A valine sat on a helix beside a leucine and an isoleucine, forming a greasy patch ringed by acidic side chains. That patch, on a carrier domain-containing protein from Rhodocyclales, was the site for a series of antibody Fv variants. All structures and outcomes here were computed, and none was confirmed by experiment.

The target: MSANPSWKQITVERLAREIGVLGEIIVDDVLFDLGFEDGELPPRQLMTFLARLQRELPETVDREAIIQELVAGLLSTPNS

The starting binder: VH: QITLKESGPTLVKPTQTLTLTCTVSGFSLKKFTIHWIRQPPGKALEWLGVIDDDGDKDYNAAFMSRLTITKDNSKNQVVLTMNNMDPVDTATYYCARGVSGKYFLFYWGQGTLVTVSS VL: DIQMTQSPSSLSASVGDRVTITCKASQDIDEKVAWYQQKPGKAPKLLIYDATYRFTGVPDRFSGSGYGTDFTFTISSLQPEDIATYFCQQQLEPPLTFGQGTKLEIK

Predicted structure:
Amino acid sequence: MSANPSWKQITVERLAREIGVLGEIIVDDVLFDLGFEDGELPPRQLMTFLARLQRELPETVDREAIIQELVAGLLSTPNS
Amino acid sequence: QITLKESGPTLVKPTQTLTLTCTVSGFSLKKFTIHWIRQPPGKALEWLGVIDDDGDKDYNAAFMSRLTITKDNSKNQVVLTMNNMDPVDTATYYCARGVSGKYFLFYWGQGTLVTVSS
Amino acid sequence: DIQMTQSPSSLSASVGDRVTITCKASQDIDEKVAWYQQKPGKAPKLLIYDATYRFTGVPDRFSGSGYGTDFTFTISSLQPEDIATYFCQQQLEPPLTFGQGTKLEIK
Repeated sequence: MSANPSWKQITVERLAREIGVLGEIIVDDVLFDLGFEDGELPPRQLMTFLARLQRELPETVDREAIIQELVAGLLSTPNS
Repeated sequence: QITLKESGPTLVKPTQTLTLTCTVSGFSLKKFTIHWIRQPPGKALEWLGVIDDDGDKDYNAAFMSRLTITKDNSKNQVVLTMNNMDPVDTATYYCARGVSGKYFLFYWGQGTLVTVSS
Repeated sequence: DIQMTQSPSSLSASVGDRVTITCKASQDIDEKVAWYQQKPGKAPKLLIYDATYRFTGVPDRFSGSGYGTDFTFTISSLQPEDIATYFCQQQLEPPLTFGQGTKLEIK
């Protein structure tokens, strides 16, 4: 049995491709702003988190494409 | 909505102790580091020290003998204490946010000018 | 301590010009350089980290390059609001050290 990466790990790894170390920093700031500073995001809040994350991304990246990829990756069931 | 604000006296006499408070908002001191930097009028920025997310400190050796940085996570405050002030210590003092192990400074306070004179 | 030597110390250019500022580290710092903008009477703002990445909200006319000891900061088309002093900073290790700054003026 292999463990799947957490939603946070998946998000940070995707962001790091484009903005490096800033990715995790923005994730932590958005979590704090939403009231989840310990990193425990309720599953029902995932779409709200991603919408807020999109607004914080640098304008020099394709923010919509990044969020679309995250939606697909985070809502997909790993290995059925 | 991430803010840092320095507060404290703007005029200090030689030999007195300077105490400045950095009040933060929009992030947790448990997750981020706070640096203190100063800028003498018309001169380069000088790094004074850092307090990390765990409360560990690192000071510039040039100031280490008279410098103390402390924090209170529940009050969102970081305090700089600098003993034995001298007119050459006249500068704008800034606090700035960083992340442990990364040494670039994302967000800065507006700064406070501290004048040291008799 | 790592010294950062910045050049030029001042620069005057016209709107639309390409502006280049350089910074030399006294030792190899890989890509660990940051660039800041400081407008008169204001705190510095982070523009570039890890030599090439733009911070949030930074327009793409600002860019950085370099690796090792020699670093370049570029404004591709100077705008009137870019009047400021620009600083490099080594991000490798404490004590954090800054270039002396480049004061940029518009003709």

H: and L: mark the binder's heavy and light chains, and unprefixed residues belong to the target. Numbering is sequential along each chain, not an antibody scheme.

In the starting model, CDR-H3 covered that valine, V21, along with I25, while CDR-L2 lay across E18 to L22 and reached T60. Each trial was compared with the parent, the best design up to that point.

In trial 1, swapping in H:F104Y/L:R54Y left a far weaker predicted binder. H:F104 in CDR-H3 had rested on V21, and L:R54 in CDR-L2 on T60. The pair added a hydroxyl near the greasy patch and removed a positive charge, but the variant could not be placed reliably, so the cause stayed unclear.

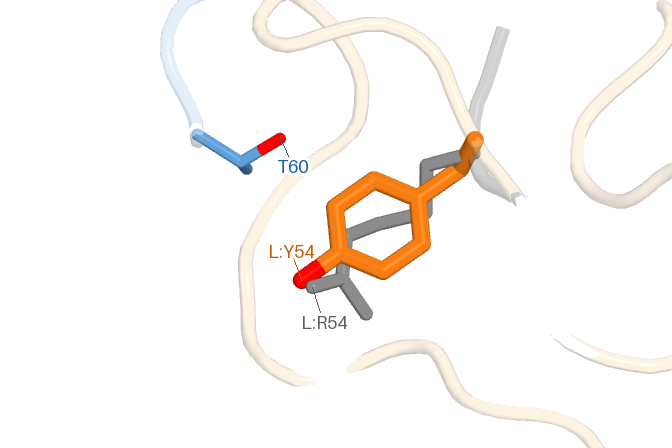
L:R54Y overlaid on the parent's pose near T60, with the old side chain gray, the new one orange and target residues blue. In every panel, a dashed line is a polar contact in that particular model; the discussion ignores those that don't recur across predictions.

Trial 2 made H:G26L/L:Y49F, and predicted binding deteriorated sharply. H:G26 in CDR-H1 had only grazed F32, whereas the framework residue L:Y49 lay against V21 and L22 and hydrogen-bonded to the backbone of I19. Phenylalanine lacks the hydroxyl for that bond, a plausible cost, though neither mutation was tested alone.

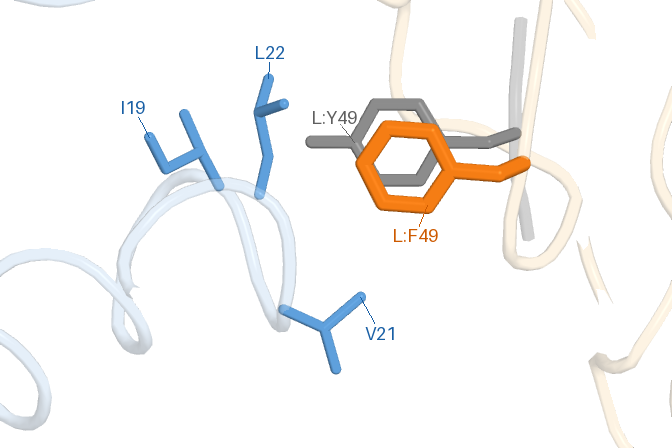
L:Y49F beside I19, V21 and L22.

With H:R97F/H:F104Y in trial 3, the modelled complex seemed much more loosely bound. H:R97, at the base of CDR-H3, had formed a salt bridge with D29, which phenylalanine cannot do. That loss may have mattered, although the ring on V21 changed too and no dependable pose emerged.

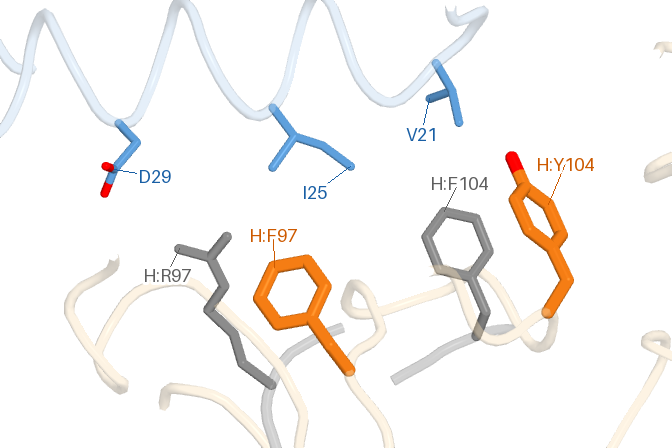
H:R97F/H:F104Y with V21, I25 and D29.

Carrying H:F106V/L:D50V, the complex in trial 4 was predicted to be far less stable than the parent. H:F106 in CDR-H3 had pressed against I25, and L:D50 in CDR-L2 had brushed V21. Valine may have been too short to reach I25, or the aspartate may have supported its own loop.

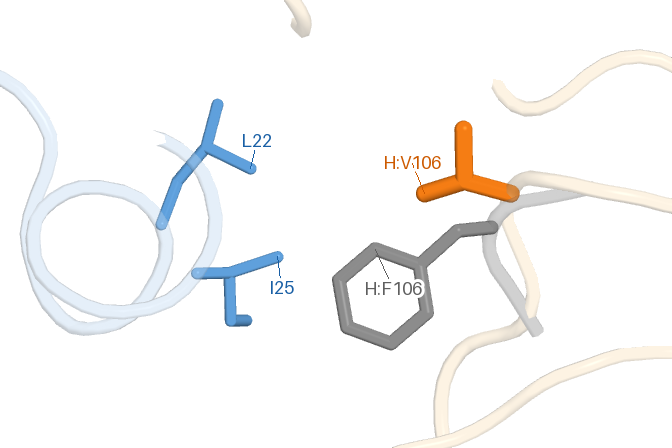
H:F106V overlaid on the parent's pose near L22 and I25.

Under H:F27V/L:Y53Q in trial 5, predicted affinity moved downward. H:F27 in CDR-H1 had only skimmed D29 and F32, but L:Y53 in CDR-L2 had spread across E18, I19 and G20. A flat ring can settle closely over a glycine, and flexible glutamine was probably a poor substitute.

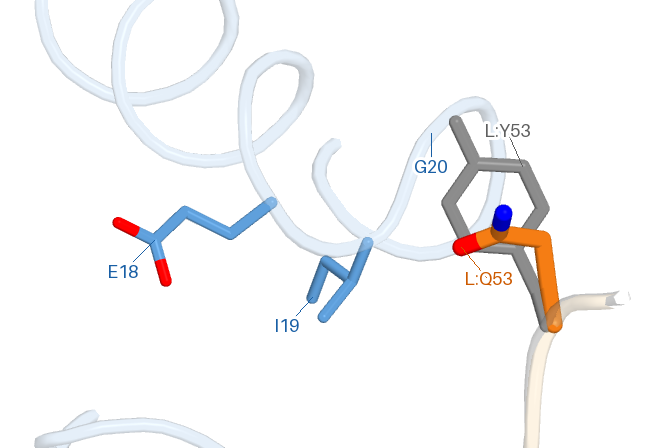
L:Y53Q overlaid on the parent's pose at E18, I19 and G20.

Swapping in H:K31R/L:D50W for trial 6 gave a much weaker predicted binder. H:K31 in CDR-H1 had hydrogen-bonded to the E37 backbone, close to the like charge of K8. Arginine retained that charge, while tryptophan added bulk beside V21. Either could have interfered, and the model was too uncertain to say which.

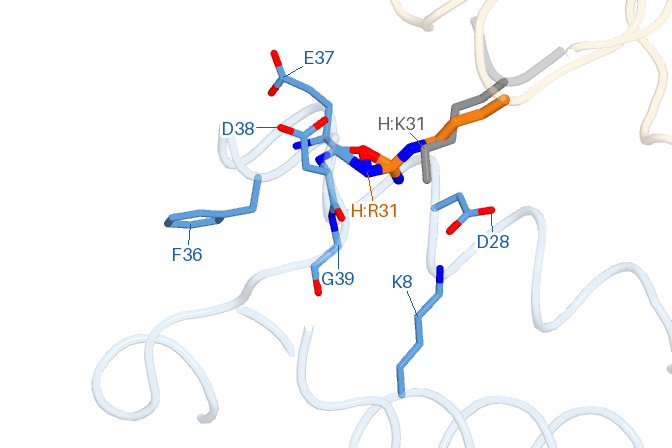
H:K31R among K8, D28, E37 and D38.

Trial 7 brought H:F27V/L:Y53M, and computed binding deteriorated steeply. Methionine is hydrophobic but lacks the flat face that L:Y53 had laid over E18 to G20. Shrinking H:F27 might also have unsettled CDR-H1, despite its slight contact with the target.

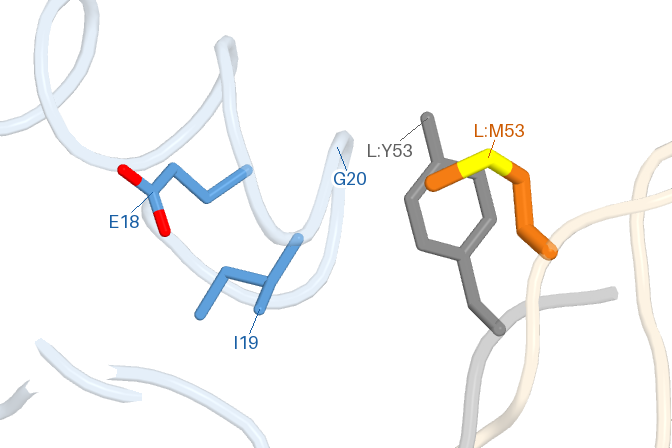
L:Y53M against E18, I19 and G20.

With H:F27I/H:K31R in trial 8, the modelled complex seemed more loosely bound. Both mutations fell in CDR-H1, replacing the ring near D29 and F32 and the lysine at the E37 backbone. No trustworthy pose explained the drop, but conserving hydrophobicity and charge was evidently not enough.

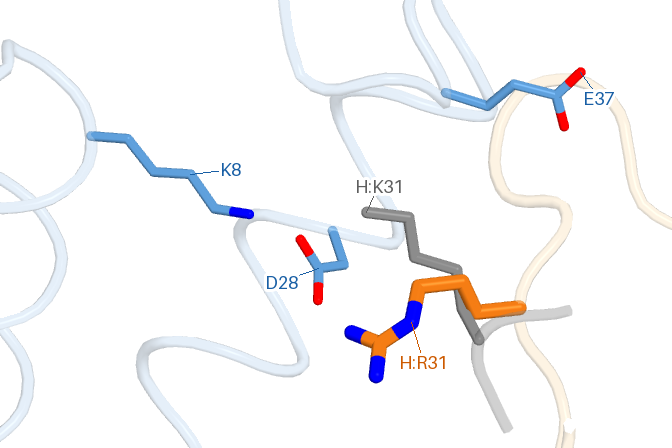
H:K31R overlaid on the parent's pose near K8, D28 and E37.

Carrying H:R97Y/L:Y49W, the trial 9 complex appeared far less stable in the prediction. Tyrosine could not replace the charge that H:R97 offered D29, and tryptophan lacked the hydroxyl that L:Y49 offered the I19 backbone. Losing either polar anchor could account for the result.

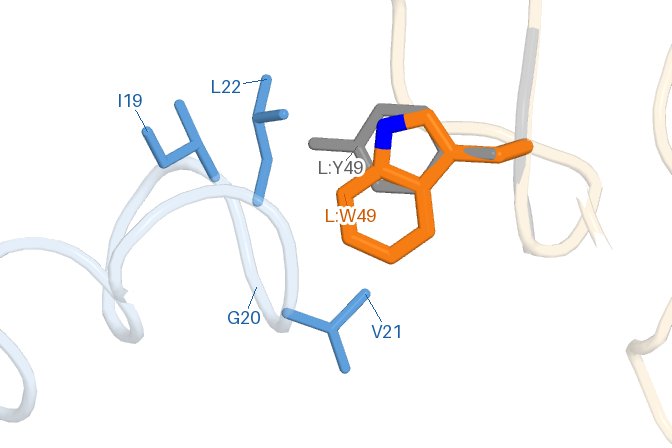
L:Y49W overlaid on the parent's pose along I19, G20, V21 and L22.

Under L:Y49I/L:D50L in trial 10, predicted affinity fell a long way. These neighbors near V21 both became aliphatic, which might seem to suit a greasy patch. Isoleucine, however, has neither tyrosine's reach nor a hydroxyl for I19, suggesting that hydrophobicity alone did not suffice.

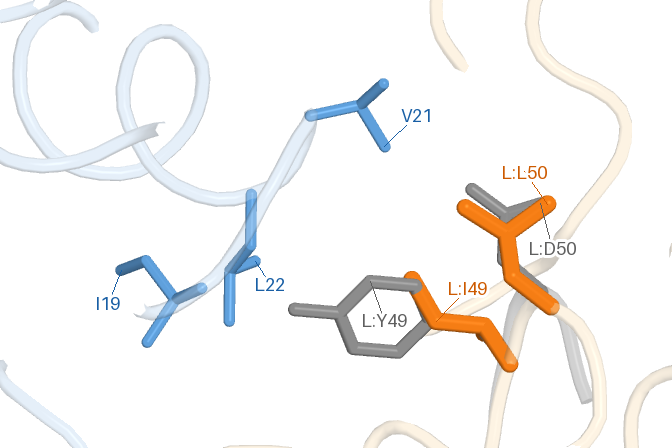
L:Y49I/L:D50L overlaid on the parent's pose near I19, V21 and L22.

Swapping in H:F104Y/L:Y53F for trial 11 left a predicted binder about as good as the parent, which was retained. H:Y104 still sat on V21, and L:F53 held E18 and I19, though no longer G20. The rings apparently mattered more than the hydroxyls. This also shifted suspicion in trials 1 and 3 toward L:R54Y and H:R97F.

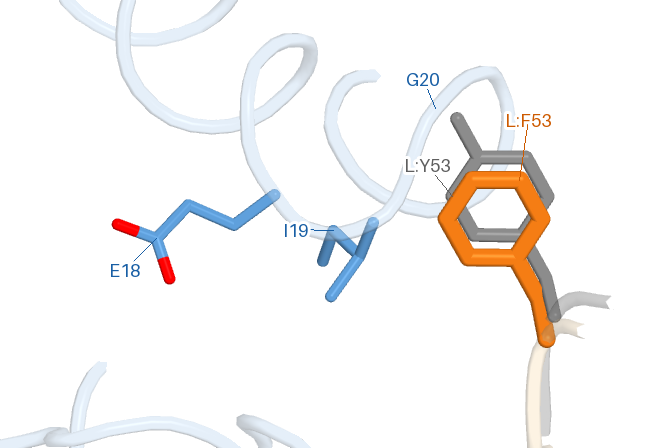
L:Y53F beside E18, I19 and G20.

Trial 12 combined L:Y49H/L:Y53F, and predicted binding deteriorated badly. Since L:Y53F had just been tolerated, L:Y49H was the likelier cause. Histidine can form hydrogen bonds, but it was probably too short to reach the I19 backbone as tyrosine had.

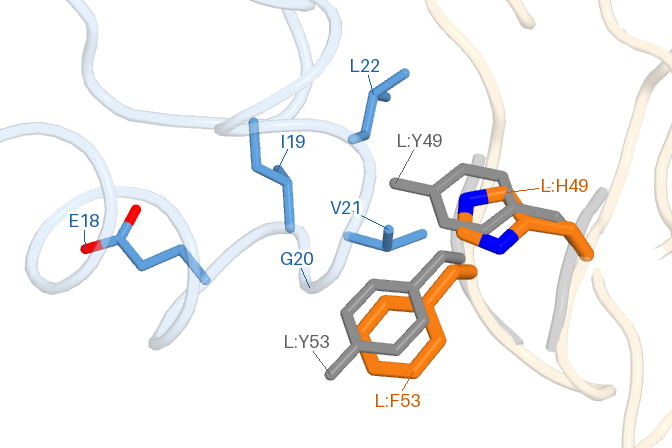
L:Y49H/L:Y53F along the stretch from E18 to L22.

With L:Y53Q/L:T56F in trial 13, the modelled complex seemed far more loosely bound. The ring over E18 to G20 was removed again, and a large side chain arrived where L:T56 in CDR-L2 had lightly touched L22, I26, E56 and P58. Crowding was possible, but no reliable structure confirmed it.

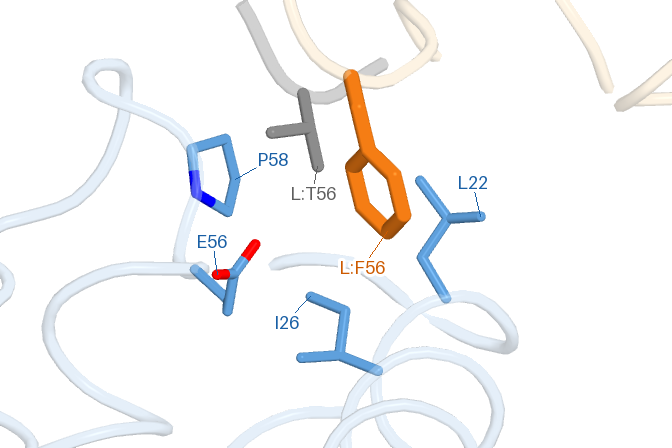
L:T56F among L22, I26, E56 and P58.

Carrying H:K102H/L:R54H, the trial 14 complex was predicted to be more stable, and this variant became the parent. H:H102 in CDR-H3 leaned on V21 and L:H54 on T60, just as their predecessors had, so the contacts did not explain the gain. Compact, mostly neutral rings may have suited these small uncharged partners better than long cationic chains.

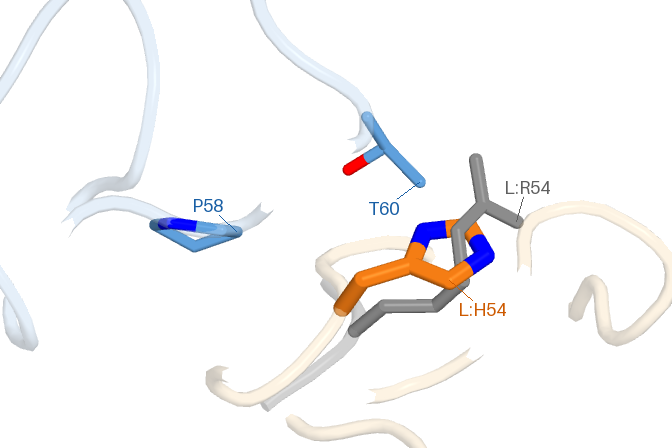
L:R54H next to P58 and T60.

Under H:S28R/L:H54L in trial 15, predicted affinity moved downward. In CDR-H1, H:R28 kept the serine's contact with F32 and added a salt bridge to E37. However, L:L54 only grazed P58 and T60, and the binder's H:F32 lost its contact with I25. The new charge pair apparently did not repay the lost packing.

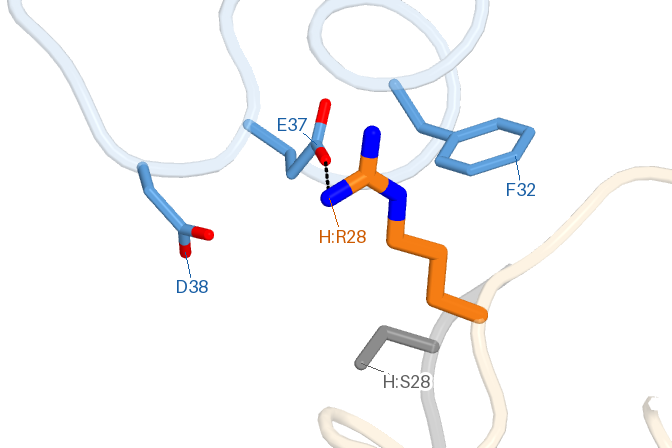
H:S28R with the target's F32, E37 and D38.

Swapping in H:V99Y/H:F106Q for trial 16 made a stronger predicted binder, which became the parent. H:V99 in CDR-H3 had rested on I25 alone, whereas tyrosine stretched across V21, E24 and I25 and hydrogen-bonded to E24 and D28. H:Q106 kept the phenylalanine's contact with I25. The tyrosine plausibly matched both the greasy patch and its acidic rim, although the gain belonged to the pair.

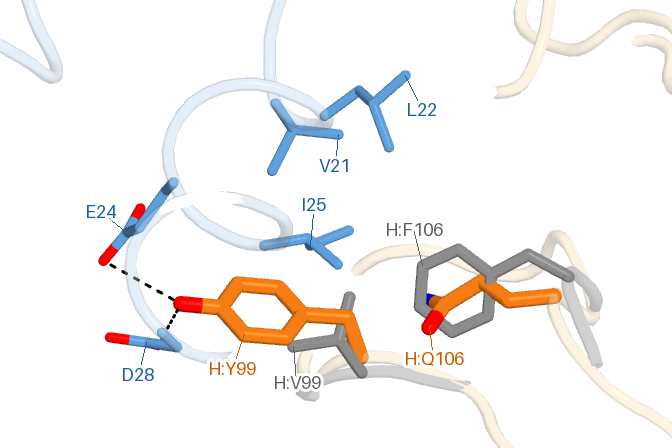
H:V99Y/H:F106Q against V21, L22, E24, I25 and D28.

Trial 17 introduced H:K31H/L:Y49I, and computed binding deteriorated severely. In this parent, H:K31 formed a salt bridge with D38, while L:Y49 bonded to the I19 backbone and lay against L22. The variant had no dependable pose, but a mostly neutral histidine and an isoleucine would be expected to give up those polar links.

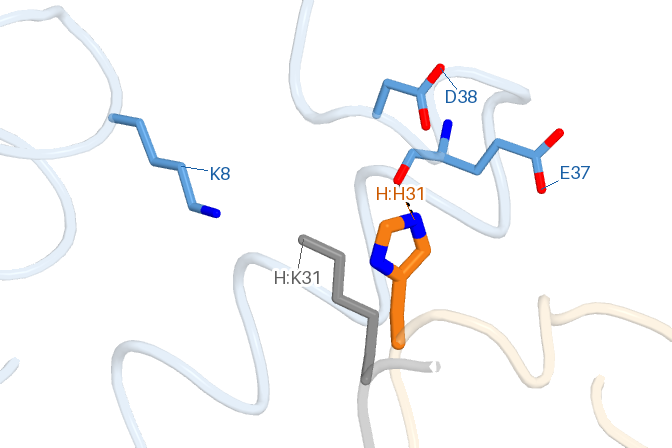
H:K31H near K8, E37 and D38.

With H:G26W/L:H54W in trial 18, the modelled complex seemed about as tightly bound as before, and the parent stayed. H:W26 merely brushed F32 and D33, and L:W54 sat on T60 as histidine had. Both positions apparently had room for bulk, which argued against size alone explaining trials 1 and 2.

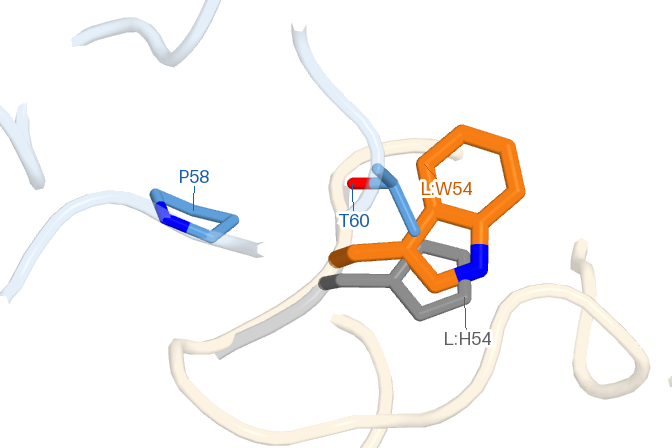
L:H54W beside P58 and T60.

The best design overall came from trial 16 and carried H:V99Y/H:K102H/H:F106Q/L:R54H. Its predicted binding was far better than that of the start, with moderate confidence in the modelled interface.

Its sequence: VH: QITLKESGPTLVKPTQTLTLTCTVSGFSLKKFTIHWIRQPPGKALEWLGVIDDDGDKDYNAAFMSRLTITKDNSKNQVVLTMNNMDPVDTATYYCARGYSGHYFLQYWGQGTLVTVSS VL: DIQMTQSPSSLSASVGDRVTITCKASQDIDEKVAWYQQKPGKAPKLLIYDATYHFTGVPDRFSGSGYGTDFTFTISSLQPEDIATYFCQQQLEPPLTFGQGTKLEIK

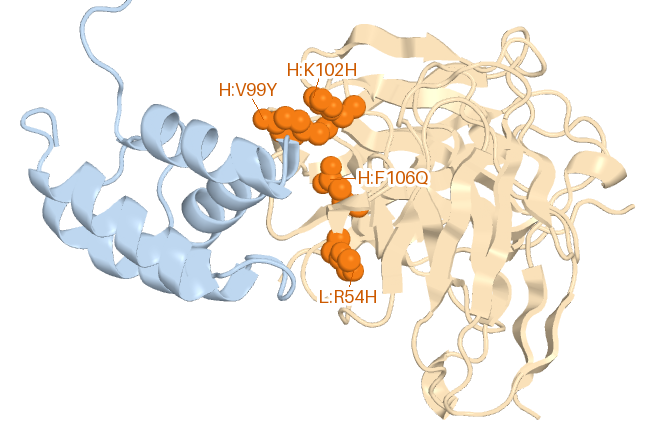
The whole final complex, with the target pale blue, the binder pale orange and side chains that differ from the start as orange spheres.

The predictions favored a binder that covered V21, L22 and I25 with rings and met the surrounding polar groups. On the heavy chain, that meant tyrosine at H:99 reaching E24 and D28, histidine at H:102 and phenylalanine or tyrosine at H:104 on V21, and a side chain long enough to meet I25 at H:106, where glutamine served. Positive charges at H:97 and H:31 paired with D29 and D38. On the light chain, the favored choices were tyrosine at L:49 for the I19 backbone, an aromatic ring at L:53 over E18 and I19, and histidine at L:54 on T60. L:F55, never varied, covered L22, and the small, polar L:T56 bonded to the E56 backbone.

The predictions disfavored every variant that replaced L:Y49, L:D50, H:R97, H:K31 or H:F27, or removed the ring at L:53, and they gave no reward for bulk at the edge of the site. Because mutations always came in pairs, these preferences remained inferences, with the repeated losses at L:49 giving the clearest warning.